Biochemist: How does a small helical protein grip a surface that mixes acids, arginines and a few nonpolar side chains, spread over helices and a loop? That is the problem this site poses on the CATRA-Associated Small Protein domain-containing protein from Actinomadura.

The target, possibly one domain of the protein, is: MERWPETSVREELLDLLNEIPRWRLPDDRWDRTEQYLRALDDALAARDIAELDAAAAGVELCCARRVTRLGEPSTVPPPEPVLERVNQLIHALEPTAPETPEDPLPEPPPVPS

The starting minibinder, 84 residues long, is: MSERIKRLLELFKSLFKRSLKKYKKKYKGRGDIDRFIKAMEKRAERYLEEFRYNLGEDGDDEDERAIRIFEKFIKDEIEKLKKQ

Here is the predicted structure of the unmutated complex.
Amino acid sequence: MERWPETSVREELLDLLNEIPRWRLPDDRWDRTEQYLRALDDALAARDIAELDAAAAGVELCCARRVTRLGEPSTVPPPEPVLERVNQLIHALEPTAPETPEDPLPEPPPVPS
Amino acid sequence: MSERIKRLLELFKSLFKRSLKKYKKKYKGRGDIDRFIKAMEKRAERYLEEFRYNLGEDGDDEDERAIRIFEKFIKDEIEKLKKQ
């Protein structure tokens, strides 16, 4: 697989996925989150950018806490299966070329004082 | 107007604007503009669906008004994209 999706999309997905470990949600919101993460995985496999975007929107919206009616009951950190899928998705989205973009900035020339 | 609905509306507007802002950078590439618009329209449907979910179980007049406000906001934002 070539570098699909493009870099800017991948970076946005990685930013989103890296936030999930810090979320605290009720259990049914985690179920919803997991369904959207599965849709992300399916969209990646199908190379379907519109479905990828819709799934990402679903994940983003899971962190929109319901502040409208119910004081949050108990919230919990992500269950282990969710974290495992998040990590798998992060791994699939990170560069896996034999080398990273490893052109660090050249060392500045030494400045003799 | 209910403060809960007002806060929810501002939250969802903010979330949608943040999503638009991130995707504007890509649409400047021109090659993806049709795909971008279709993606944002699909996201808009998802945003409305989640907004309704967060309003709760009642469909009273304030809920309907809030939905119309959010729907108009989304349509206006997408129309701006189409004109840029």
């Amino acid at each position: 697989m070539e570098r699909w999706p493009e870099t800017s999309v991948r970076e946005e997905l990685l930013d989103l996925l890296n936030e999930i470990p810090r979320w605290r949600l009720p259990d049914d919101r985690w179920d919803r989150t997991e369904q959207y993460l599965r849709a992300l995985d399916d969209a990646l496999a199908a190379r379907d950018i519109a479905e990828l975007d819709a799934a990402a929107a679903g994940v983003e919206l899971c962190c929109a806490r319901r502040v409208t009616r119910l004081g949050e009951p108990s919230t919990v950190p992500p269950p282990e299966p969710v974290l495992e899928r998040v990590n798998q998705l992060i791994h699939a989205l990170e560069p896996t070329a034999p080398e990273t973009p490893e052109d660090p900035l050249p060392e500045p020339p030494p400045v003799p004082s | 107007m209910s403060e809960r609905i007002k806060r929810l509306l501002e939250l969802f507007k903010s979330l949608f604007k943040r999503s638009l802002k991130k995707y504007k950078k890509k649409y400047k590439g021109r090659g993806d503009i049709d795909r971008f618009i279709k993606a944002m329209e699909k996201r808009a449907e998802r945003y409305l669906e989640e907004f309704r979910y967060n309003l709760g179980e009642d469909g009273d007049d304030e809920d309907e008004r809030a939905i119309r406000i959010f729907e108009k906001f989304i349509k206006d934002e997408i129309e701006k994209l189409k004109k840029q």

Structural biologist: Every structure and binding outcome here is computed, not measured. Each round makes replacements in the template, meaning the best design so far.

Biochemist: What does Y47E, in the binder's second helix, do?

Structural biologist: It ranks lower than the starting design, which remains the template. An aromatic ring gives way to an acid, but neither design docks reliably, so contacts cannot explain the drop.

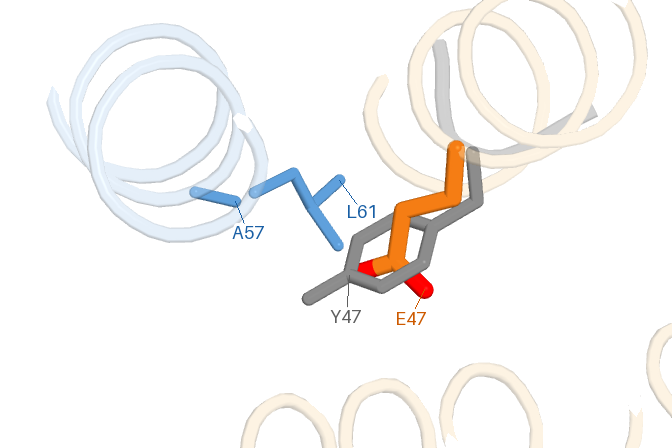
Y47E near target Ala57 and Leu61, with the old binder overlaid on the new pose, the old side chain gray, the new orange and target residues blue. Only one of the repeated predictions is pictured each time, with dashes for its possible hydrogen bonds; only those that persist from model to model count as bonds in the text.

Biochemist: And R4F, in the first helix?

Structural biologist: Predicted affinity is higher, and this becomes the template. The binder now has a credible placement, with Phe4 against the target's loop at Val67, Thr68 and Arg69. A ring plausibly covers their nonpolar parts, whereas arginine would bring positive charge to an already positive loop.

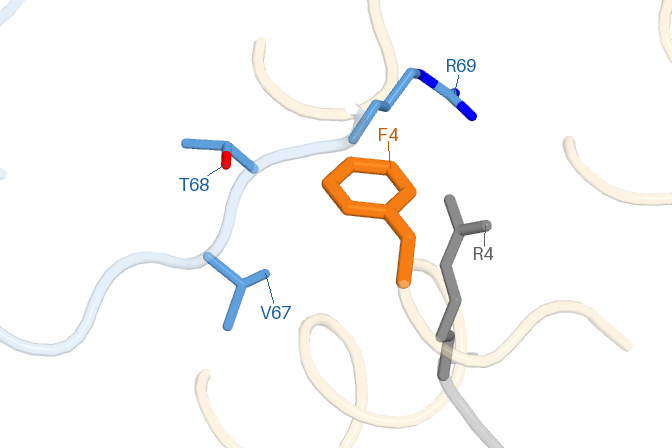
R4F beside target Val67, Thr68 and Arg69.

Biochemist: What about F12Y, further along that helix?

Structural biologist: It is predicted to be neutral and is not kept. Either ring rests on target Leu61, so the hydroxyl seems to add little here. Binder Arg43 gains contact with target Asp53, while binder Arg30 loses its salt bridge to target Glu6.

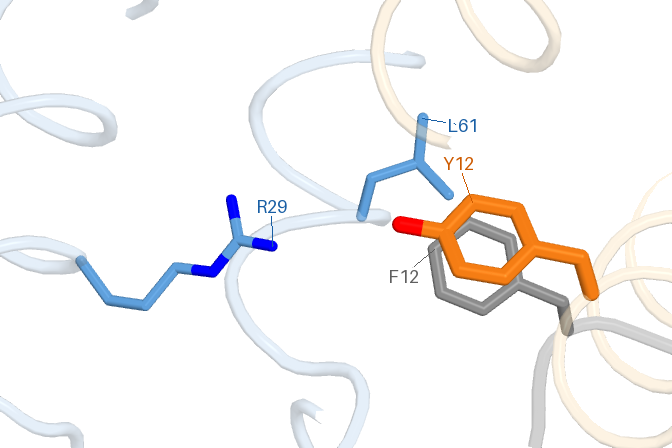
F12Y with target Arg29 and Leu61.

Biochemist: How does N54V fare in the second helix?

Structural biologist: It ranks about the same, so Asn54 stays. Valine gives up a hydrogen bond to target Arg66 and only grazes Arg29 and Val67. New packing between binder Leu11 and target Ala64 may compensate.

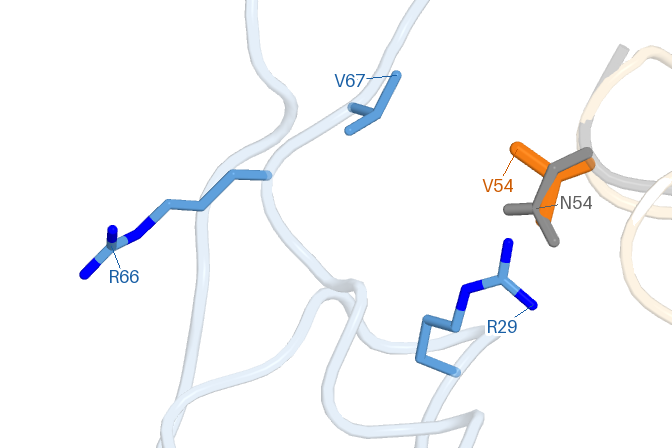
N54V near target Arg29, Arg66 and Val67.

Biochemist: And E50L, one turn earlier?

Structural biologist: That is predicted to be deleterious, and the template keeps Glu50. The glutamate forms salt bridges with target Arg29 and Arg32, hydrogen-bonds to Tyr36 and lies against Leu61. Leucine cannot supply those polar interactions, which probably explains why the binder no longer docks convincingly.

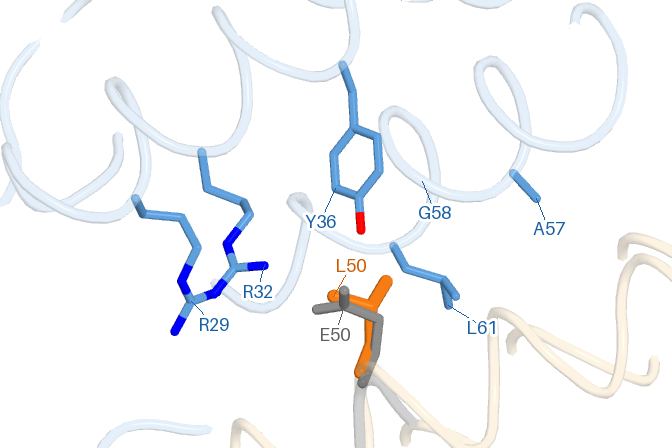
E50L among target Arg29, Arg32, Tyr36 and Leu61.

Biochemist: What happens with L11Q, F12Y, Y53F and N54D together?

Structural biologist: The combination ranks higher, and all four enter the template. Where Leu11 only brushes the target's loop, Gln11 lies along Arg66 and hydrogen-bonds to the Val67 backbone. The ring at binder position 12 shifts from target Leu61 to Arg66, adding a hydrogen bond. Asp54 turns a hydrogen bond with that same arginine into a salt bridge, while Phe53 keeps target Arg32 but loses Arg29. Surrounding Arg66 may be the advantage, though no single replacement can take credit, and F12Y alone is neutral.

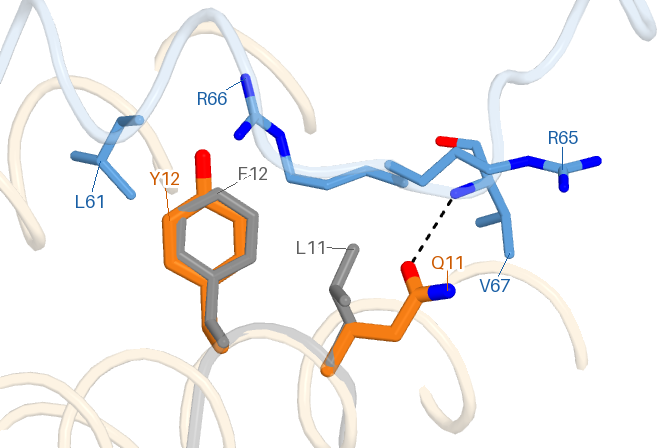
L11Q and F12Y near target Leu61, Arg66 and Val67, with the old binder overlaid on the new pose.

Biochemist: How about L8W, K22N, K42T and Y47F?

Structural biologist: Predicted affinity is lower, so none is kept. Trp8 touches target Val67 and Thr68, whereas leucine touches Arg66 and Val67, and binder Phe4 loses Val67. Replacing Lys22 and Lys42 removes salt bridges to target Glu60 and Glu51, respectively. Phe47 retains target Leu61 but not Ala57. Any of these losses could contribute.

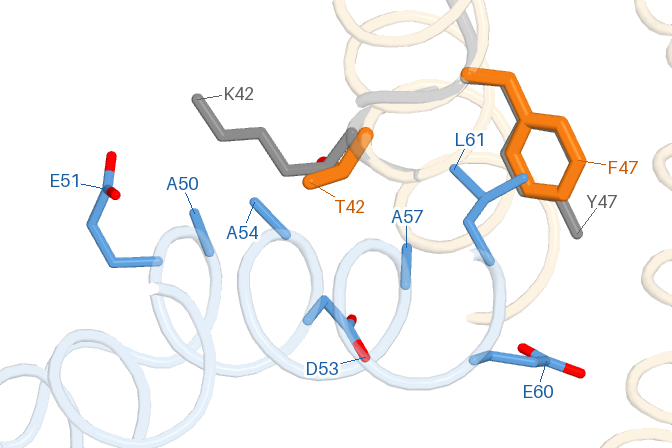
K42T and Y47F with target Glu51, Asp53, Ala57 and Leu61.

Biochemist: What does Y23L do in the first helix?

Structural biologist: It is predicted to be beneficial and is carried forward. Tyr23 contacts target Glu12 and hydrogen-bonds to Glu60, while leucine has no lasting target partner, so the benefit may be indirect. Binder Lys26 gains a salt bridge to target Asp53, and binder Tyr12 and Lys42 gain packing against target Leu61 and Glu51. However, binder Arg43 and Arg46 lose contacts, leaving the explanation uncertain.

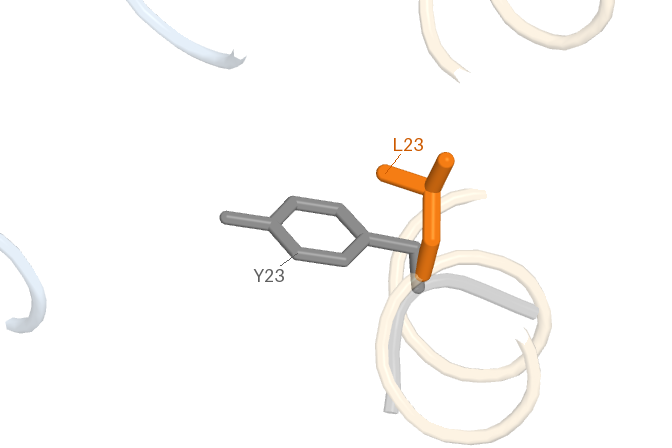
Y23L, with the old binder overlaid on the new pose.

Biochemist: And L15R, in the same helix?

Structural biologist: It ranks far lower and is dropped. Leu15 sits against target Ala64 and Arg66. Arginine keeps Ala64 and hydrogen-bonds to the Arg65 backbone, but loses Arg66, and binder Leu8 and Tyr12 lose packing too. Another positive charge probably unsettles the fit around this arginine-rich loop.

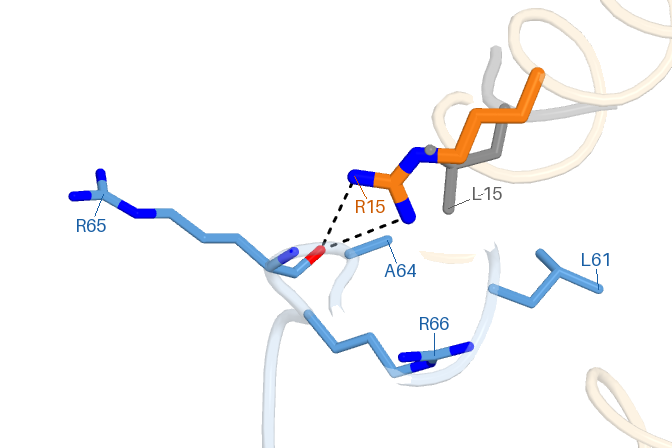
L15R beside target Ala64, Arg65 and Arg66.

Biochemist: What about E49A, in the second helix?

Structural biologist: Predicted affinity is higher, making this the template. Glu49 merely skims target Arg32 and Tyr36, and alanine skims only Arg32, so contacts do not explain the gain. Alanine's preference for helices might help.

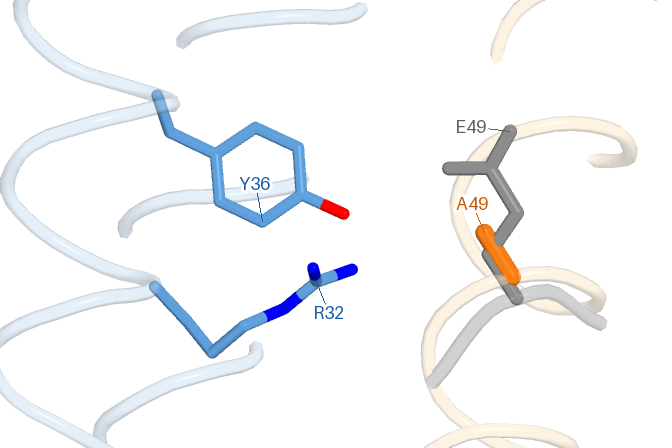
E49A near target Arg32 and Tyr36.

Biochemist: How does the round with L8F go?

Structural biologist: It is predicted to be strongly deleterious, so Leu8 stays. Phenylalanine keeps target Val67 but loses Arg66, as tryptophan does. Binder Leu15 also loses Arg66, and binder Lys26 stops packing against target Glu12. An aromatic ring may be too bulky for this part of the loop.

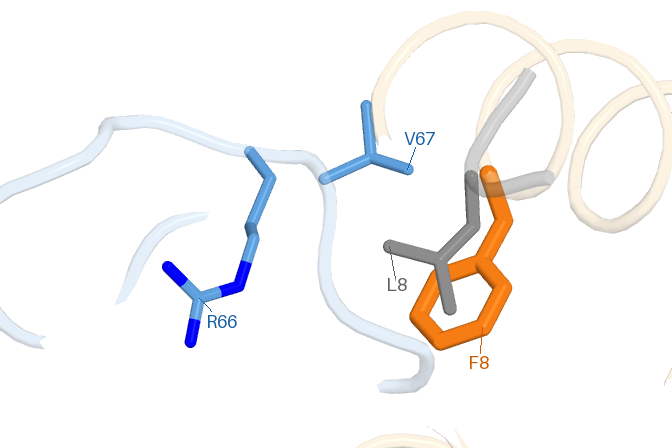
L8F beside target Arg66 and Val67.

Biochemist: And its neighbor, R7Q?

Structural biologist: Predicted affinity is essentially unchanged, and the template retains Arg7. Both side chains lean on target Val67, suggesting that their carbon stems matter more than charge.

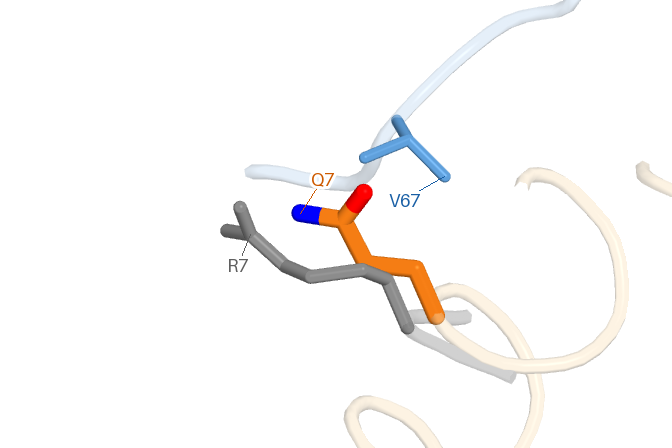
R7Q with target Val67.

Biochemist: What does F4D do?

Structural biologist: Predicted affinity is much lower, so Phe4 remains. Aspartate keeps none of the ring's contacts with target Val67, Thr68 and Arg69, and binder Arg7 and Leu8 also lose Val67. Even beside an arginine, this position appears to need nonpolar surface more than negative charge.

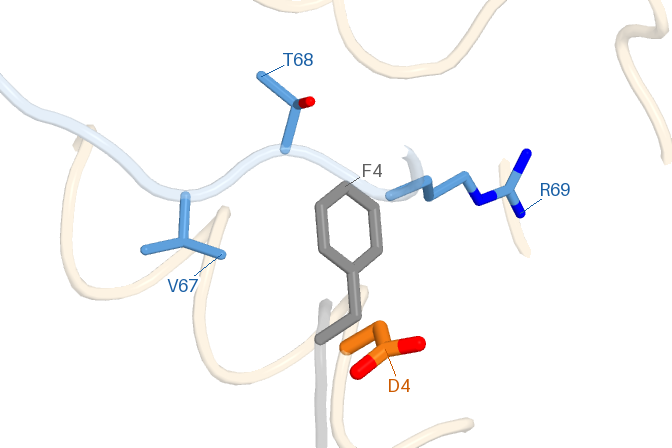
F4D near target Val67, Thr68 and Arg69.

Biochemist: What about L15I?

Structural biologist: It ranks far lower and is discarded. Isoleucine keeps target Arg66 but loses Ala64. It matches leucine in size but branches nearer the backbone, so, taken with the arginine result, this suggests that shape matters here as well as nonpolar character.

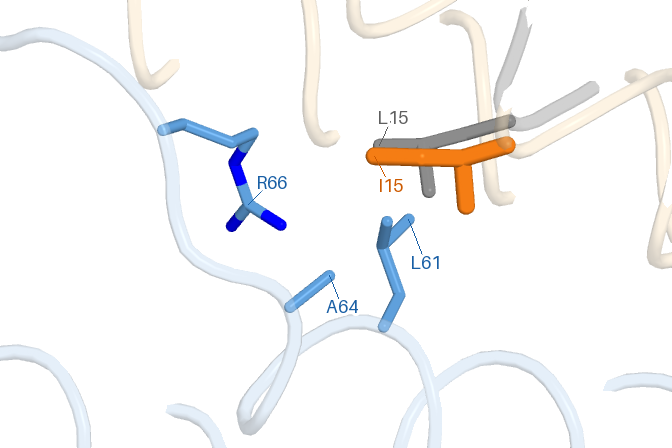
L15I with target Leu61, Ala64 and Arg66.

Biochemist: And F4L, L15I, K22E and F53Y together?

Structural biologist: The set is predicted to be strongly deleterious, and the template stands. Leu4 preserves phenylalanine's loop contacts, but Ile15 only grazes target Leu61 and Ala64. Glu22 loses lysine's faint contact with target Glu60, and Tyr53 keeps target Arg32 but loses Asp28. L15I alone causes a large drop, so the others cannot be judged separately.

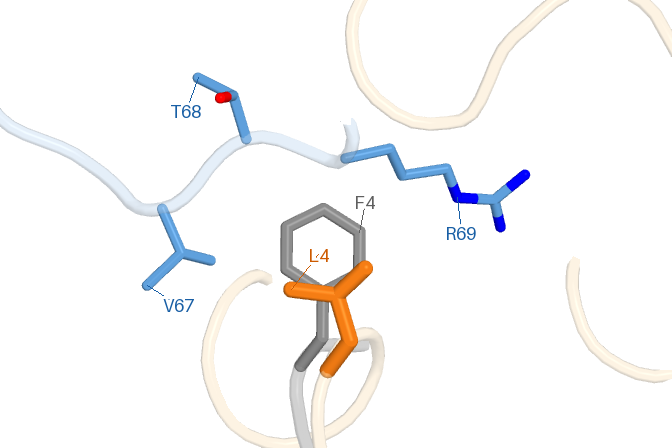
F4L beside target Val67, Thr68 and Arg69.

Biochemist: How do K26N, R43Y, R46K and E50W fare?

Structural biologist: Together they rank far lower, and none is retained. Each removes salt bridging to the target: Lys26 with Glu12 and Asp53, Arg43 with Asp53, Arg46 with Glu51, and Glu50 with Arg29 and Arg32. Asn26 and Tyr43 offer hydrogen bonds, Lys46 still touches target Tyr36, and Trp50 lies against the two arginines. These apparently fail to make up for the lost charge pairs.

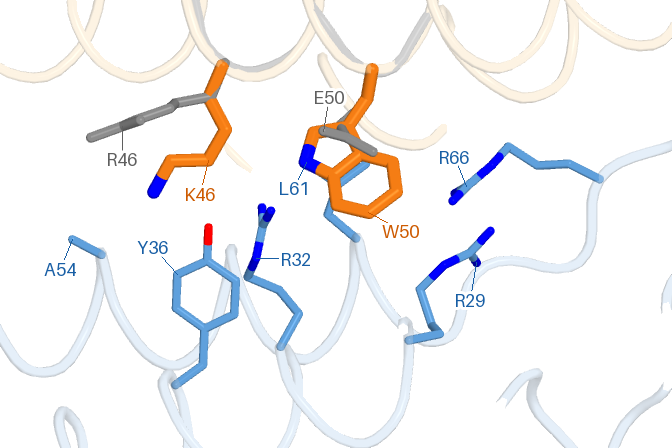
E50W and R46K near target Arg29, Arg32 and Tyr36, with the old binder overlaid on the new pose.

Biochemist: What does R46V do in the second helix?

Structural biologist: It ranks higher and becomes the template. Valine keeps the packing against target Tyr36 and Ala54 without arginine's salt bridge to Glu51. Binder Tyr12, Leu15 and Arg35 also shed some packing, so contacts alone do not explain the gain. A compact nonpolar residue may cover this patch at less cost than immobilizing a long arginine.

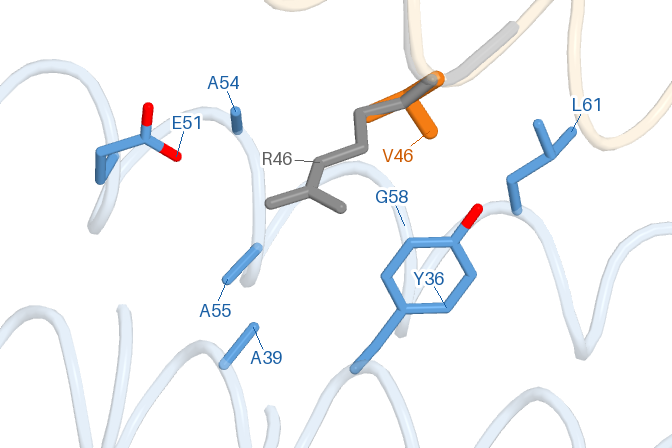
R46V among target Tyr36, Glu51 and Ala54.

Biochemist: Which design is best overall?

Structural biologist: This template, whose predicted affinity is far higher than the starting design's and whose interface is confidently modelled. It carries R4F, L11Q, F12Y, Y23L, R46V, E49A, Y53F and N54D.

Its sequence is: MSEFIKRLLEQYKSLFKRSLKKLKKKYKGRGDIDRFIKAMEKRAEVYLAEFRFDLGEDGDDEDERAIRIFEKFIKDEIEKLKKQ

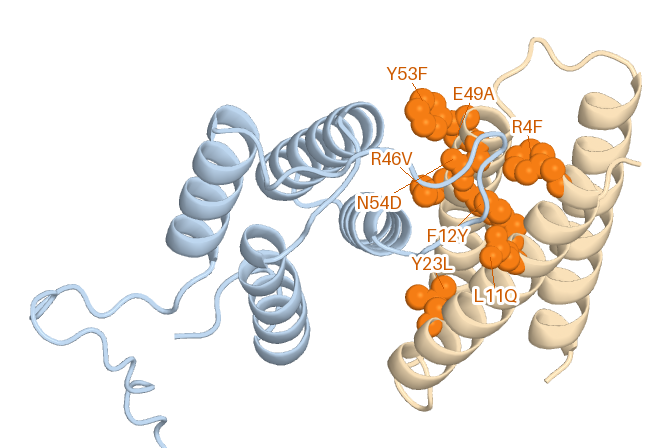
The final complex, with the target pale blue, the binder pale orange and side chains that differ from the start as orange spheres.

Biochemist: So what does this target want from a binder?

Structural biologist: Along the target's loop, the predictions favor a large nonpolar residue such as phenylalanine at binder position 4, and leucines at 8 and 15. They also favor binder Gln11, Tyr12 and Asp54 as a group around target Arg66.

Against the target's helices, they favor Glu50 to pair with Arg29 and Arg32, valine at 46 against Tyr36 and Ala54, and a ring such as Tyr47 over Leu61. Binder Lys22, Lys26, Lys42 and Arg43 meet the target's acids, though their individual worth is unresolved. Binder Leu23 and Ala49 are favored despite little or no direct contact.

The predictions argue against charge at binder position 4, aromatic bulk at 8, arginine or isoleucine at 15, glutamate at 47, giving up the acid at 50, and stripping several salt bridges at once.